Side-chain changes in a minibinder against ribosomal protein bS6

Target, small ribosomal subunit protein bS6: MAKYETMLITSAALDEEATAALVGKFKTLIENNGTIDSIDEWGKRRLAYPINDEEEGVYTVINFTSEPSFPAELDRVYKITEGVMRSLIVAHEE

Starting design, a 92-residue minibinder: GRATFRATRVRPVVGDPDGDLFLVRLINPDPANLRILARFLGIDPAAATDVFLARRAGPNRLRLWPVDADEERSRLVDVERLGDELEFTIDQ

In silico complex, binder last:
């Protein structure tokens, strides 16, 4: 098991219910493959540069613990999921 | 202007094939210095966060860009390692 942090930026065009459902999908995926250690909801923020003509995004940061093989699966699911504008997974230092 | 920043030791991005992409978080950045950094990176200060991506660009040098932007937006910074922290200075 190892510790990771993921930052997820979702489309601000989604309403609160749709955003919660989308983020909830990833929370469930992480919980099925490890343990969520913390969640930090930064909320809607202005993007440094527009993404697909959107100027804002909703930022969620999740710290989790999982086997090292899981982050690649999380990254893959992020990249095929509509509404995910940008995603990042970083390893915690050992 | 001129500004100096302290940042956490870099944390590797998962899935980076070259192993030289990192997340960098600023430590207690002064708001005035964040405005200078935003201008250096070409972003609106209101969009600035304290989290960045970085890639090695040589000895004591990183390419630095906002976490929510593409690497093509990067700028070079000179860095110094101070134990588990980094220090860099920009001069606008």

The site lay across the target's strands and an adjoining loop. Binder residues 11 to 14 ran alongside target Leu88 to His92. Binder loops around positions 41 to 49 and 67 to 73 met target Trp42, the stretch from Arg45 to Tyr49, Tyr59 and Arg86.

All structures and outcomes were computed, and none was measured in an experiment. Each candidate was made from, and compared with, the best design at that point, called the parent.

1. Applied to the starting design, R11V was predicted to be beneficial for binding. Binder Arg11, in a loop, had formed a salt bridge with target Glu5 and rested against target Val90 and His92. Valine gave up the salt bridge but kept the latter contacts. A compact nonpolar side chain may have suited that surface better than a long, flexible, charged one. This candidate became the parent.

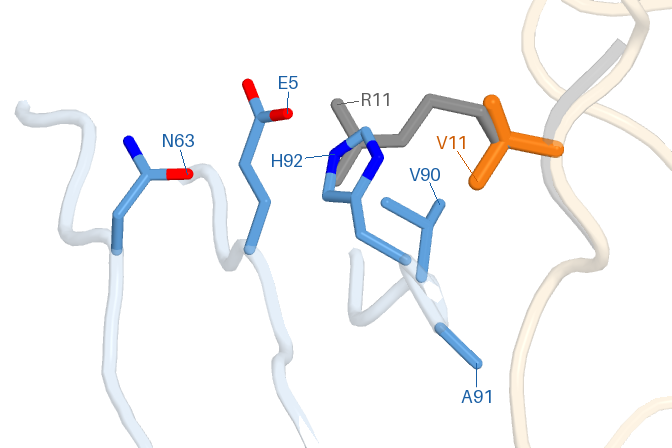
R11V with target Glu5, Val90 and His92; the old side chain is gray, the new one orange and the target's residues blue. In every panel, a dashed line is a polar contact in that particular model; the description keeps to bonds found in a majority of the models.

2. Predicted binding after D68N+D70G was far worse than that of the parent. In the binder's loop, Asp68 had hydrogen-bonded to target Tyr59 and the backbone of target Ala48, while Asp70 had formed a salt bridge with target Arg86. Asn68 kept the bond to Tyr59 but not the one to the backbone, and Gly70 hardly reached Arg86. Removing the carboxylates probably cost well-placed polar interactions, though the share of each change was unclear.

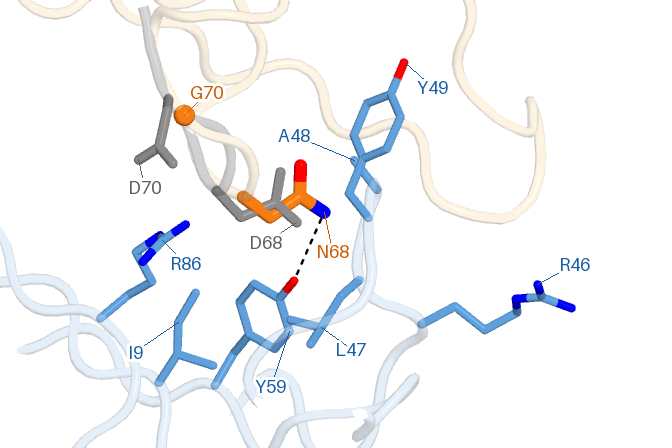
D68N+D70G with target Ala48, Tyr59 and Arg86.

3. Incorporating L53K+D70V was expected to reduce affinity sharply. Lysine at binder strand position 53 still lay against target Leu88, as leucine had, but brought a charge to a nonpolar contact. Binder Val70 only grazed target Arg86 and could not replace the salt bridge. Either mismatch could have contributed, and the parent was kept.

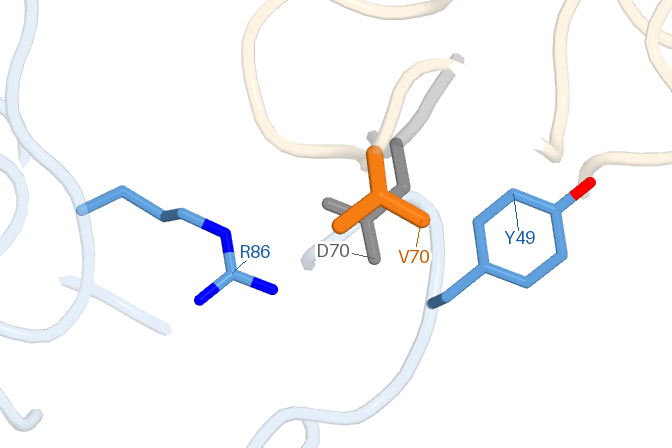
D70V with target Tyr49 and Arg86.

4. D78R was predicted to be detrimental to binding. Neither aspartate nor arginine at this binder strand position made a lasting contact with the target, so the contacts did not explain the result. The charge reversal may have acted through the binder's own fold or through longer-range electrostatics. It was not carried forward.

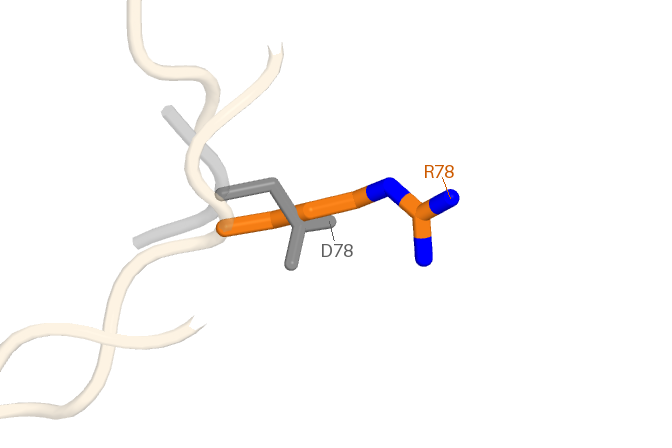
D78R, with no target residue near enough to be drawn.

5. Modelled binding after A47L+D70N fell far below that of the parent. Binder Leu47 leaned on target Arg46, as alanine had at this loop position. Binder Asn70 hydrogen-bonded to target Arg86 in place of the salt bridge, and farther away binder Val11 came off target Val90 and His92. Asparagine is about the size of aspartate but neutral, which suggested that the charge mattered, although A47L could not be cleared.

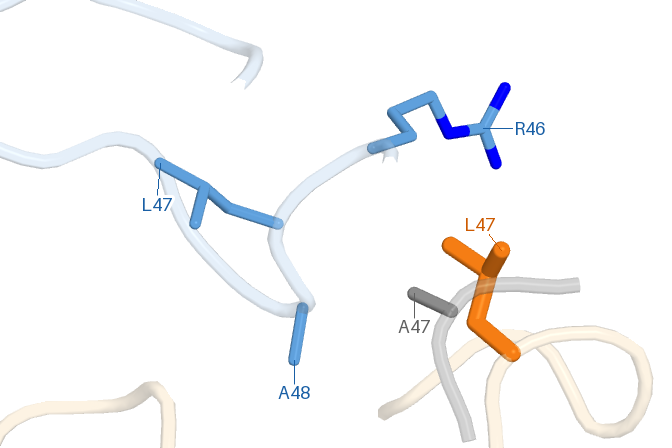
A47L with target Arg46, Leu47 and Ala48.

6. Incorporating V11N+T49Q lowered the predicted affinity. Binder Asn11 lost valine's packing against target Val90 and His92 and only brushed target Ala91. In another binder loop, Gln49 traded threonine's contact with target Trp42 for a hydrogen bond to target Tyr59. The new bond apparently did not make up for the lost packing, and neither change was kept.

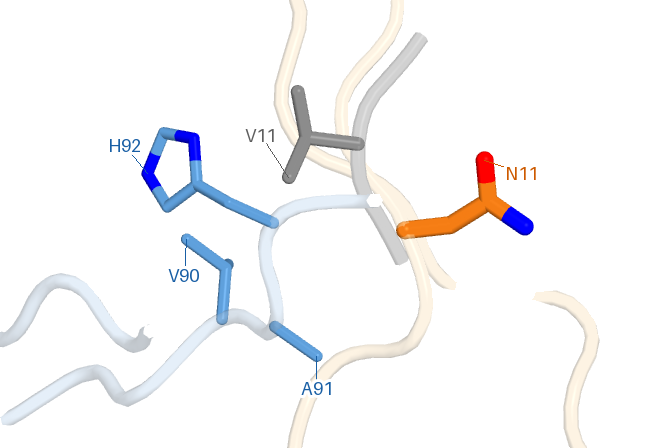
V11N with target Val90, Ala91 and His92.

7. Applied to the parent, R9P+L53R was predicted to be strongly detrimental. Binder Arg9, in a loop, had made only glancing contact with target Glu93, while binder Leu53 had sat against target Leu88. The candidate could not be placed reliably on the target, so its contacts could not be read. Proline may have distorted the loop, or arginine may have been poorly tolerated beside the target's leucine.

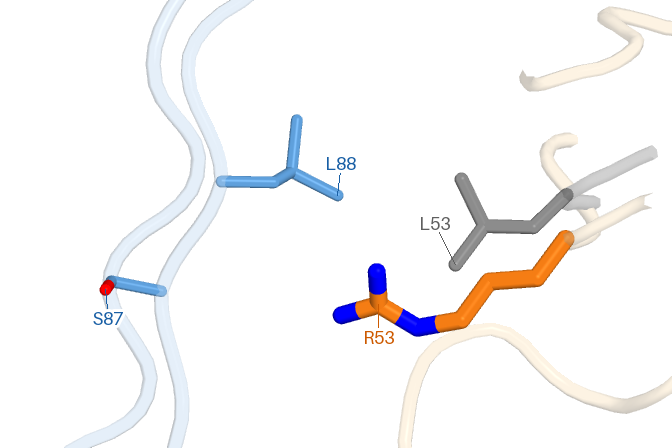
L53R with target Ser87 and Leu88.

8. Computed binding after V67M+D70W was much poorer than that of the parent. Binder Met67 kept valine's loop contact with target Met7 and also reached target Ile9. Binder Trp70 lay against target Arg86, where aspartate had paired with its charge. Added bulk and nonpolar contact seemed a poor exchange for that salt bridge, and the parent stood.

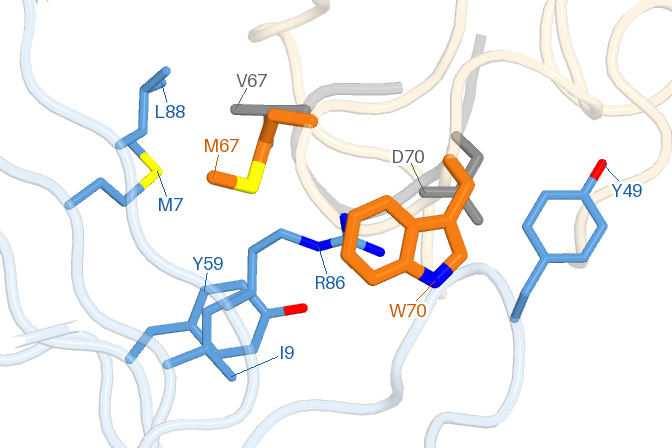
V67M+D70W with target Met7, Ile9 and Arg86.

9. Incorporating V11N+P66Y was expected to reduce affinity greatly. Binder Asn11 touched target Val90 but no longer His92. Tyrosine at binder strand position 66 met target Ala48, as proline had. Elsewhere, binder Thr49 lost its packing with target Trp42, and binder Asp68 its packing with target Tyr59. Replacing the rigid proline with a large ring may have shifted these loops, adding to any cost of a polar residue at position 11.

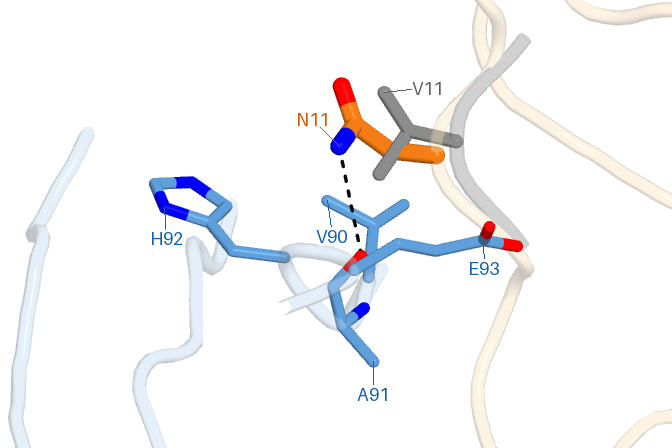
V11N with target Val90, Ala91, His92 and Glu93.

10. L53I+R73E was predicted to be highly detrimental to binding. Binder Ile53, though as nonpolar as leucine, no longer held contact with target Leu88, which suggested that side-chain shape mattered there. Binder Glu73 stayed against target Tyr49, as arginine had, but added a negative charge to an already acidic loop. The effects could not be separated, and both changes were dropped.

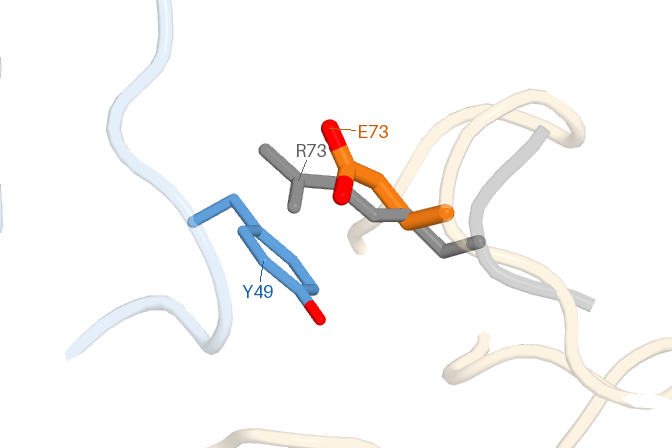
R73E with target Tyr49.

11. Predicted binding after A48I+R61E was better than that of the parent. Binder loop residue 48 hydrogen-bonded to target Arg45 through its backbone, as alanine and as isoleucine alike. Binder strand residue 61 had no stable target contact before or after. The contacts therefore left the gain unexplained, and neither change could be credited alone. Both joined R11V in the new parent.

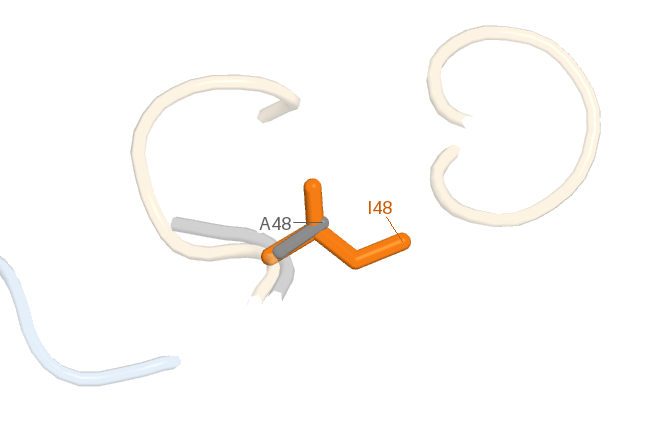
A48I, with no target residue near enough to be drawn.

12. Incorporating A47Q+D68L cut the predicted affinity steeply. Binder Gln47 remained against target Arg46. Binder Leu68 touched target Met7, Ile9, Tyr59, Arg86 and Ser87, but lost aspartate's hydrogen bonds to target Tyr59 and the Ala48 backbone. Binder Ile43 also left target Ala48, and binder Val51 left target Trp42. Together with candidate 2, this suggested that the Asp68 carboxylate anchored the region in a way that neither an amide nor broader packing could reproduce.

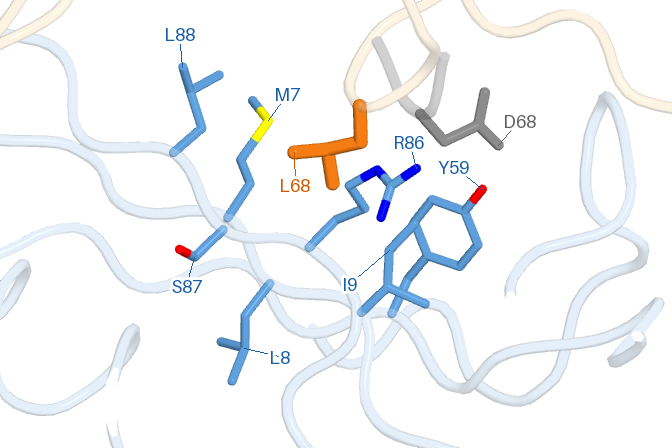
D68L with target Met7, Ile9, Tyr59, Arg86 and Ser87.

13. Applied to the parent, I43M+T49D was predicted to harm binding severely. Binder Met43 preserved isoleucine's loop contacts with target Ala48 and Tyr49. Binder Asp49 left target Trp42 for a salt bridge with target Arg45, while binder Val51 also lost Trp42 and the backbone of binder Ile48 lost its bond to Arg45. As in candidate 6, a new polar interaction at position 49 came at the expense of tryptophan packing, which may have been worth more.

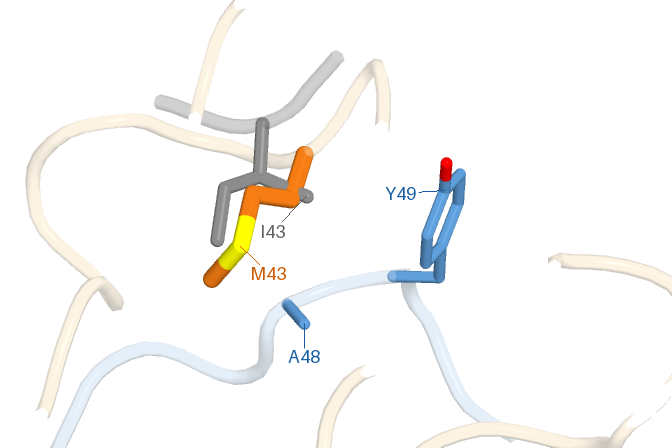
I43M with target Ala48 and Tyr49.

14. Modelled binding after L23V was worse than that of the parent. Valine at this binder strand position kept leucine's contact with target Val90 and added target Leu88. However, binder Val11 lost target Val90 and His92, and the backbone hydrogen bond between binder Pro12 and target Ala91 disappeared. The shorter side chain seemed to let that loop slip, and new contacts from binder Val10 and Val13 did not compensate. Leu23 was retained.

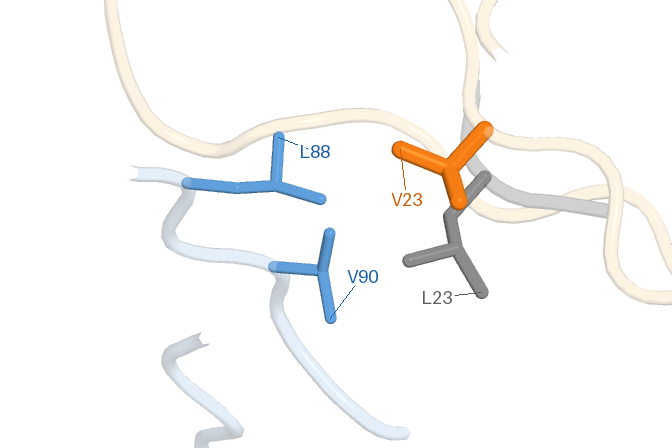
L23V with target Leu88 and Val90.

15. Incorporating V10P+R73H was expected to boost affinity. Binder loop residue 10 made no persistent target contact in either form, and binder His73 rested on target Tyr49, as arginine had. The packing of binder Asp68 moved from target Ala48 to Leu47. Proline may have stiffened the loop leading into Val11, or the histidine ring may have suited the tyrosine, but the contacts did not settle the matter. This candidate became the parent.

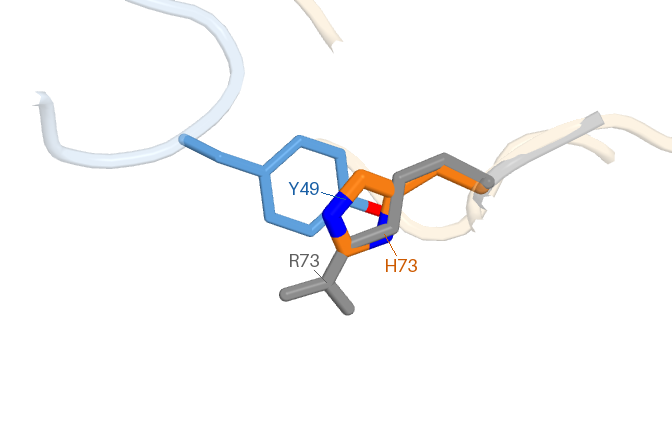
R73H with target Tyr49.

16. V67L+D70E was predicted to be detrimental to binding. Binder Leu67 still met target Met7, and binder Glu70 preserved the salt bridge with target Arg86, so the contacts gave no clear cause. Longer side chains may have fitted this loop less well. The loss was milder than in the candidates that removed the charge at position 70, consistent with a preference for an acid there. The parent was kept.

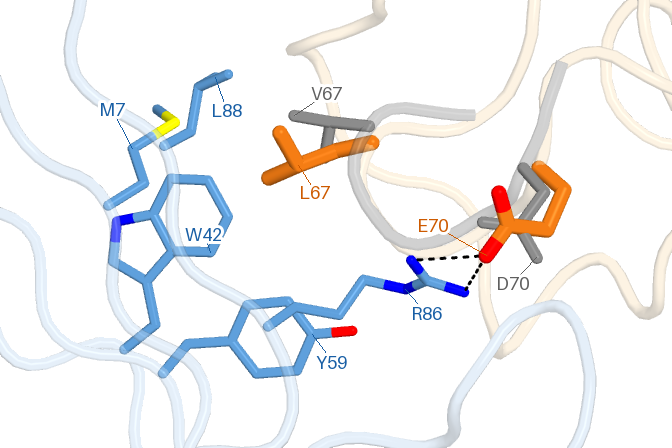
V67L+D70E with target Met7, Tyr59 and Arg86.

The best design was candidate 15, which carried V10P+R11V+A48I+R61E+R73H. It was predicted to bind far better than the starting design, and its interface was modelled with confidence.

Final design: GRATFRATRPVPVVGDPDGDLFLVRLINPDPANLRILARFLGIDPAAITDVFLARRAGPNELRLWPVDADEEHSRLVDVERLGDELEFTIDQ

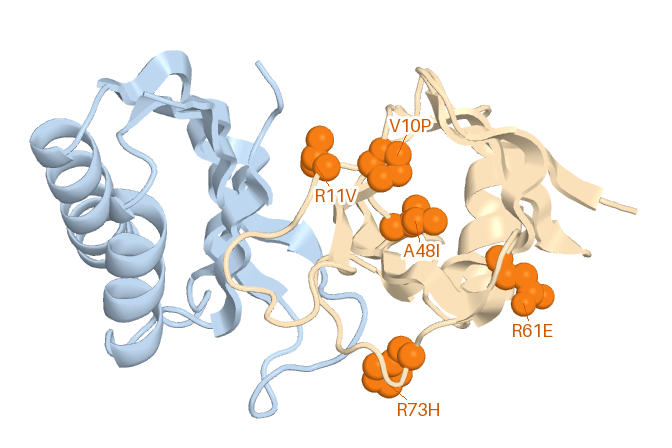
The whole final complex, with the target pale blue, the binder pale orange and the side chains that differ from the start as orange spheres.

Along target Leu88 to His92, the predictions favored nonpolar binder side chains of a particular size and shape. Single changes supported valine over arginine at position 11 and leucine over valine at position 23. Binder Pro12 and Val14 supplied backbone hydrogen bonds to target Ala91 and Ile89. Binder Leu53 covered target Leu88, and candidates with lysine, arginine or even isoleucine there all fared far worse, though each carried a second change.

At the polar part of the site, the predictions favored short acidic side chains: binder Asp68 for target Tyr59 and the Ala48 backbone, and binder Asp70 for target Arg86. Neither was changed alone, but every candidate that replaced one lost ground. Around them, the favored design kept binder Thr49 and Val51 on target Trp42, and binder Ile43 and His73 on target Tyr49. Binder Pro10 with His73, and Ile48 with Glu61, were supported only as pairs.

The predictions argued against neutralizing binder Asp68 or Asp70, shortening Leu23, reversing the charge of Asp78, and trading the packing at binder positions 11 and 49 for polar interactions. An added contact or salt bridge was not enough to improve predicted binding, and the changes that were kept all left Asp68, Asp70 and the backbone pairing with the target strand in place.